The target is a rhodanese-like sulfurtransferase from Clostridia, and the binder is a helical miniprotein of 89 residues.

Target sequence: MQIEMVTKEELLTMLNNLDVIVLNVLPRDWYEQAHIKGSISIPLEELPNHLNCLSKDKLIITYCASYECTSCIEAAELLANYGFNVKVYRGGTKEWIEAGLPWESST

Starting binder sequence: SRRLERDARRLVRLQERVVRGRLSARRFKRLLRRFLRRHRRYVLRFFRQFGADYLVRLVFRALDEGDYRAAERFLRFFLRQLVRFVRAQ

The site combines the target's helical residues D29, W30, Q33, T93, K94, I97 and E98 with loop residues including W103, S105 and T107. The binder meets it mainly with helices 3 and 4, assisted by helix 2. All structures and outcomes here are computational predictions, untested by experiment. Each design is compared with the incumbent, the best so far, which is initially the starting binder.

The first design changes Y to D at position 54, and predicted binding is greatly reduced. In helix 3, the binder's Y54 lies against the target's T93, K94 and I97, whereas the variant cannot be placed with confidence. A short, charged side chain is probably a poor cover for their nonpolar atoms.

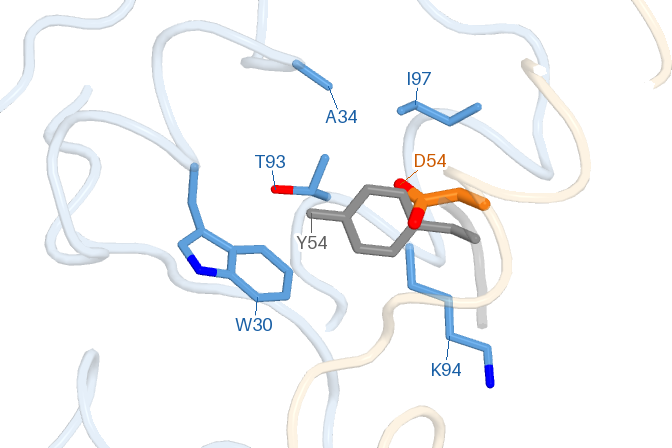
Y to D at position 54 near the target's T93, K94 and I97, with the old side chain gray, the new one orange and target residues blue. Dashes in these pictures mark polar contacts in a single prediction; the text goes by what most predictions agree on, which may be fewer bonds.

Y to F at position 54, together with F to A at position 74, is predicted to be deleterious. The binder's F54 keeps the tyrosine's partners and adds the target's W30, but A74 in helix 4 gives up the target's W103 and only grazes Q33. The binder's F50 and A52 also lose the target's W30, and its R73 loses a hydrogen bond to the target's S105. Lost packing may explain the decline, though this design cannot separate the edits.

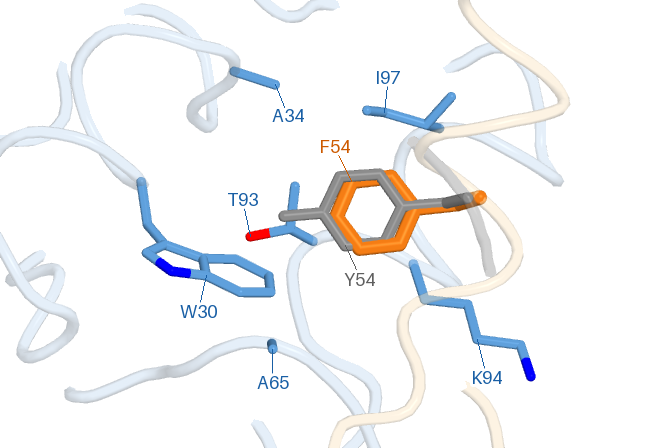
Y to F at position 54, with the target's W30, T93, K94 and I97.

Combining D to E at position 53 with R to A at position 73 sharply reduces predicted binding. The binder's D53, in helix 3, forms a salt bridge with the target's K94; E53 loses it yet stays near the like-charged E98. In helix 4, alanine cannot make arginine's hydrogen bonds to the target's S105 and T107, and merely brushes Q33. Either loss could be responsible.

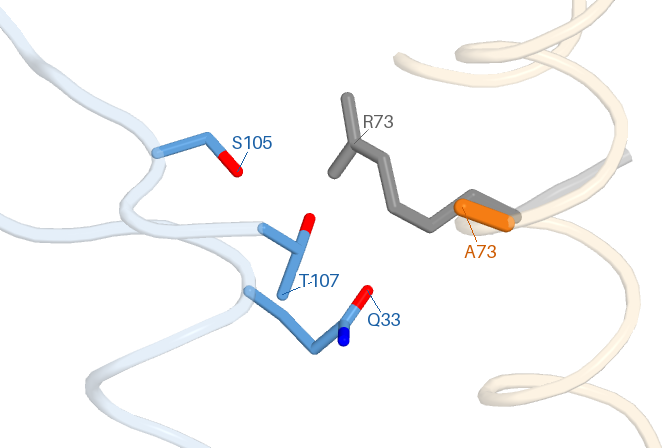
R to A at position 73, with the target's Q33, S105 and T107.

R to K at position 80 with Q to K at position 81, both in helix 4, is predicted to be beneficial. Neither residue at position 80 has a lasting contact with the target. The binder's K81 rests on the target's W30 as glutamine did, and its positive charge adds a salt bridge to D29. That bridge plausibly outweighs the loss of the bond from the binder's R73 to the target's S105, although neither edit is tested alone. Both pass into the new incumbent.

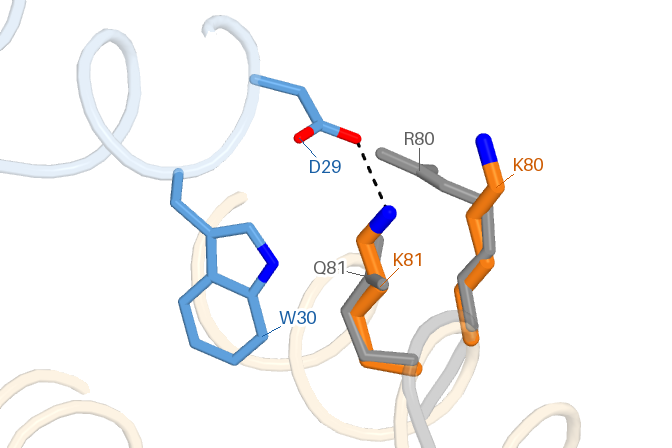
Q to K at position 81 and R to K at position 80, with the target's D29 and W30.

With F to V at position 77, predicted binding falls steeply. The binder's F77 extends from helix 4 across the target's D29, W30 and Q33, and the variant has no reliable pose. Valine is also hydrophobic, but probably too short to span this surface.

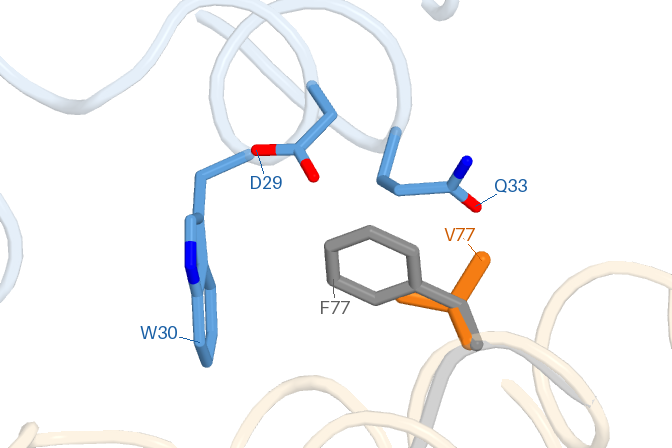
F to V at position 77, laid onto the earlier design's pose, with the target's D29, W30 and Q33.

The edit R to G at position 57 is predicted to be neutral. In helix 3, the binder's R57 lies against the target's E98 and forms a salt bridge with it, while glycine makes no persistent contact. The bridge thus appears dispensable, perhaps because water competes for both charges. The incumbent keeps its arginine.

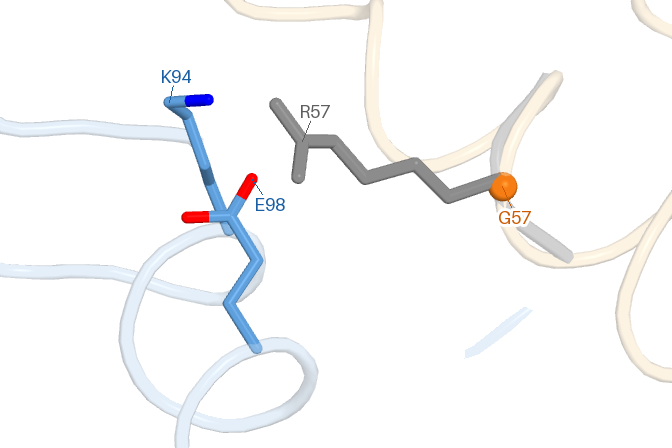
R to G at position 57, with the target's K94 and E98.

Made alone, Y to F at position 54 reduces predicted binding. Phenylalanine again retains the target's T93, K94 and I97 and gains W30, so the contacts do not explain the result. The missing hydroxyl may supply useful bulk or polarity.

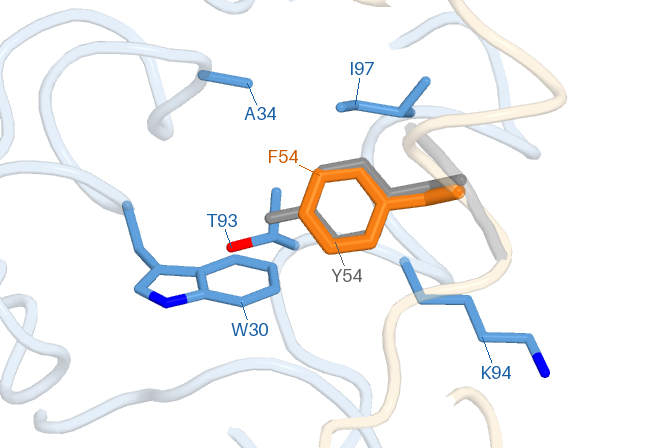
Y to F at position 54, with the target's W30, A34, T93, K94 and I97.

D to Y at position 53 is predicted to be strongly deleterious. The incumbent's aspartate both packs against the target's K94 and pairs with its charge, whereas tyrosine makes only glancing contact with E98. Relief from repulsion by E98 apparently cannot repay the lost bridge.

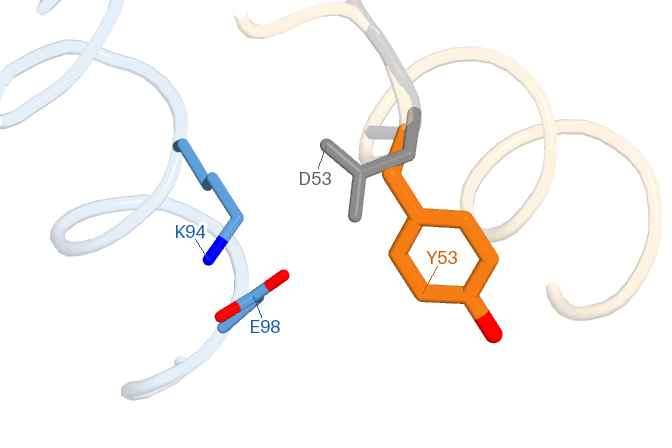
D to Y at position 53, with the target's K94 and E98.

Predicted binding drops markedly with R to Y at position 73. The incumbent's R73 donates a hydrogen bond to the target's T107, and with tyrosine the complex becomes uncertain. A rigid ring may be unable to follow arginine's path to the loop.

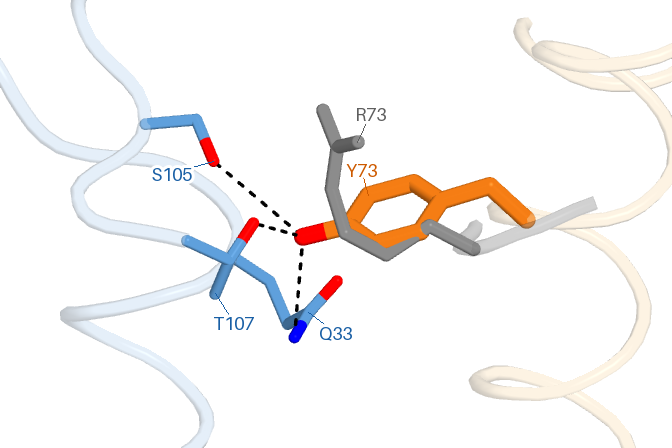
R to Y at position 73, with the target's Q33, S105 and T107.

For D to W at position 53, predicted binding is greatly reduced. No dependable pose emerges, and tryptophan has no charge to offer the target's K94. Since glutamate also lost that bridge, albeit alongside another edit, the position may need both aspartate's charge and its short reach.

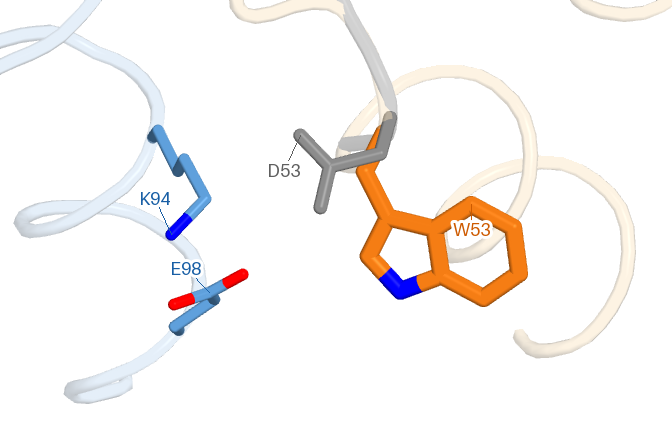
D to W at position 53, with the target's K94 and E98.

Y to H at position 54, paired with R to W at position 61, is predicted to be highly deleterious. The binder's R61, in helix 3, only skims the target's W103, and the variant's placement is uncertain. The smaller, more polar histidine may cover the target's T93, K94 and I97 poorly, but the added tryptophan could also be at fault.

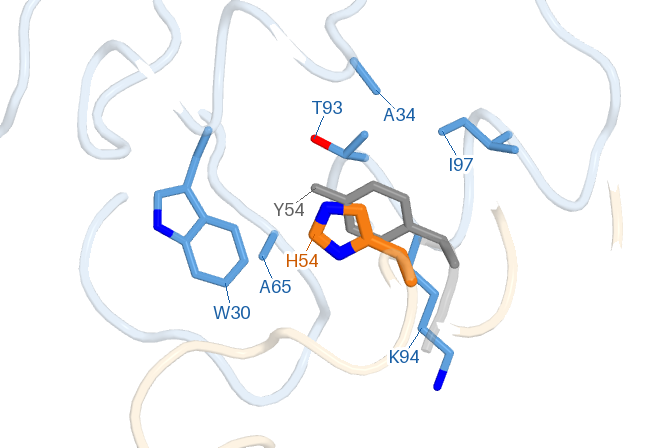
Y to H at position 54, with the target's W30, T93, K94 and I97.

Changing R to T at position 73 leaves predicted binding much reduced. Threonine scarcely reaches the target's Q33 and T107, and the hydrogen bond disappears. Taken with the tyrosine result, this suggests that a donor here needs a long, flexible side chain.

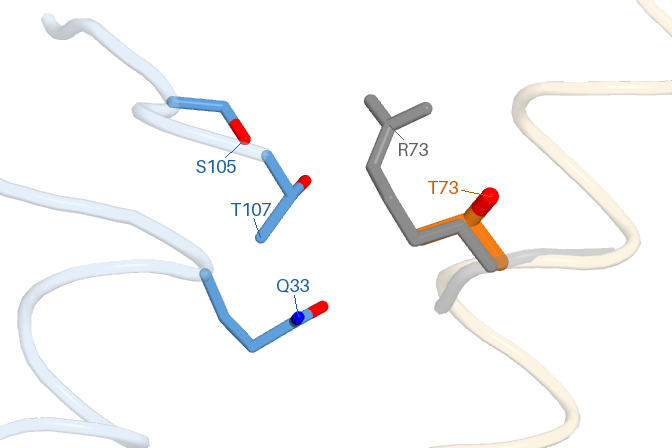
R to T at position 73, with the target's Q33, S105 and T107.

R to I at position 61 with F to V at position 77 is predicted to be severely deleterious. No trustworthy pose remains to replace the incumbent's light touch on the target's W103 and its packing across D29, W30 and Q33. Valine alone had a similar effect, so little can be learned about the isoleucine.

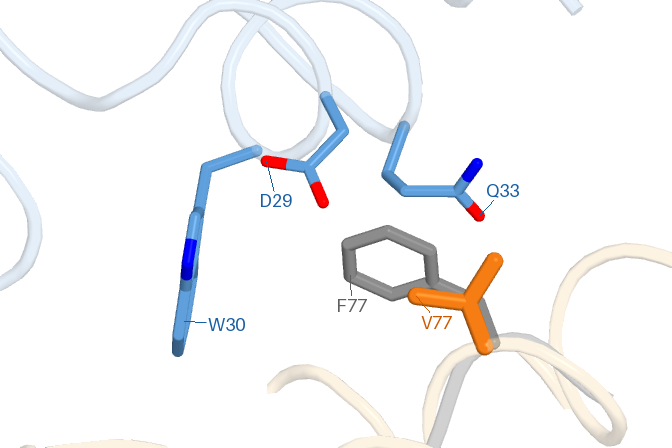
F to V at position 77, with the target's D29, W30 and Q33.

After F to I at position 50, in helix 2, predicted binding is reduced. Both side chains contact the target's W30, so the difference presumably lies in fit, with a flat ring suiting the indole better than a branched aliphatic group.

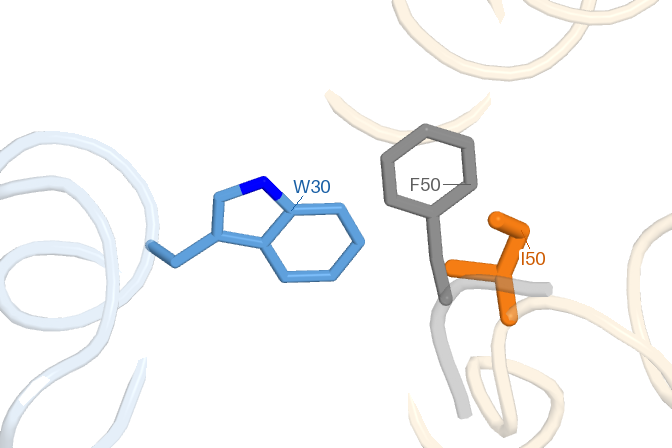
F to I at position 50, with the target's W30.

F to E at position 77 and K to Q at position 81 together bring a large reduction in predicted binding. The variant lacks a credible pose. Glutamate would replace ring packing with a negative charge near the target's D29, while glutamine forfeits the salt bridge to that residue. The earlier tolerance of glutamine points to glutamate as the likelier cause.

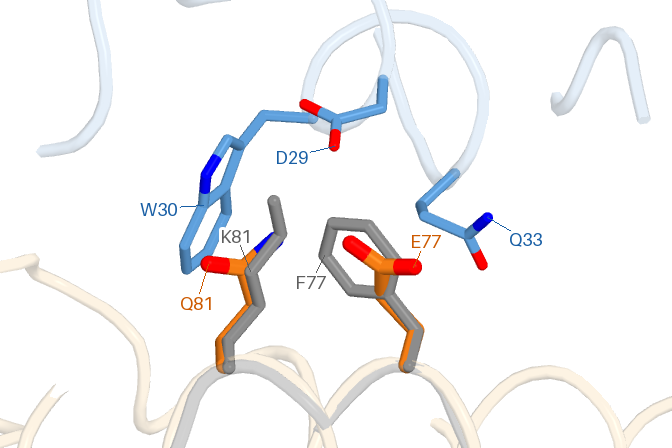
F to E at position 77 and K to Q at position 81, laid onto the earlier design's pose, with the target's D29 and W30.

The edit A to E at position 52 is predicted to be strongly deleterious. The binder's A52, in helix 3, sits against the target's W30, and the variant finds no settled position. There is probably too little room for a longer, charged side chain.

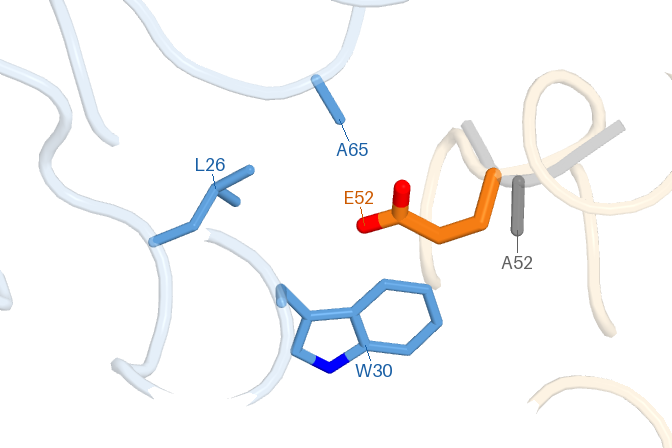
A to E at position 52, with the target's L26, W30 and A65.

With Y to W at position 54, predicted binding is improved. The binder's W54 preserves contact with the target's T93, K94 and I97 and extends to W30 and A34. The binder's R73 also gains packing on the target's T107, while its D53 stops packing on the target's K94 but keeps the salt bridge. Since phenylalanine reached W30 without benefit, the gain probably reflects fuller coverage by the larger indole. This design becomes the incumbent.

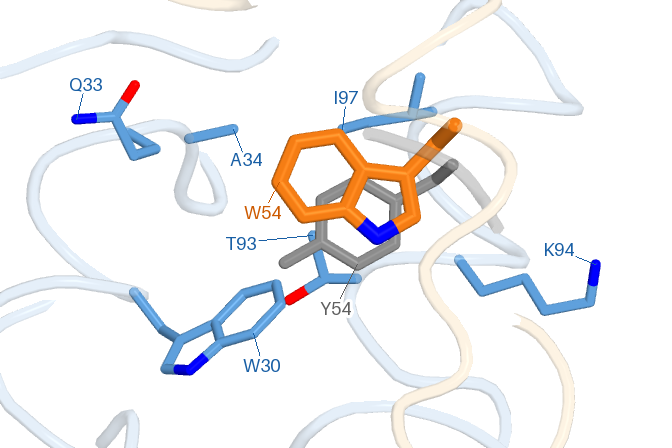
Y to W at position 54, with the target's W30, A34, T93, K94 and I97.

The best design overall therefore carries W54, K80 and K81. Its modelled interface is confident, and its predicted binding is greatly improved over the start.

Final binder sequence: SRRLERDARRLVRLQERVVRGRLSARRFKRLLRRFLRRHRRYVLRFFRQFGADWLVRLVFRALDEGDYRAAERFLRFFLKKLVRFVRAQ

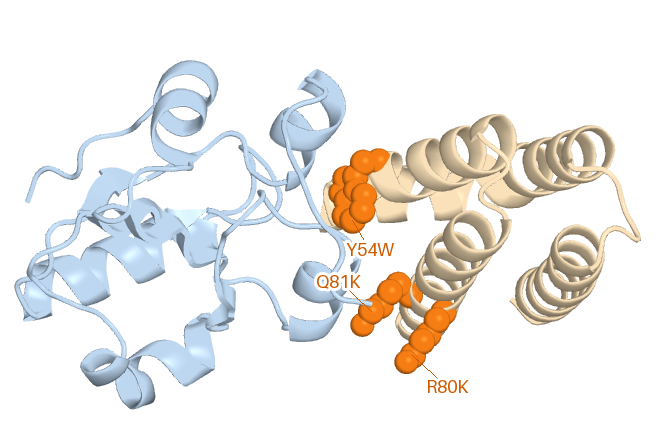
The final complex, with the target pale blue, the binder pale orange and side chains that differ from the start as orange spheres.

For this target, the predictions favor a binder that surrounds W30 with nonpolar surface: phenylalanines at binder positions 50 and 77, a small alanine at 52, and a tryptophan at 54 that also covers the target's T93, K94 and I97. The binder's L55 adds to this cluster, and its L58 and F74 lie on the target's W103, though none is tested alone. The favored polar partners are aspartate at 53 for the target's K94, arginine at 73 for its T107, and probably lysine at 81 for its D29, while the salt bridge from position 57 appears optional. The predictions argue against smaller side chains at 50, 54 and 77, acidic ones at 52, 54 and probably 77, bulky aromatics at 53, and short or rigid replacements at 73.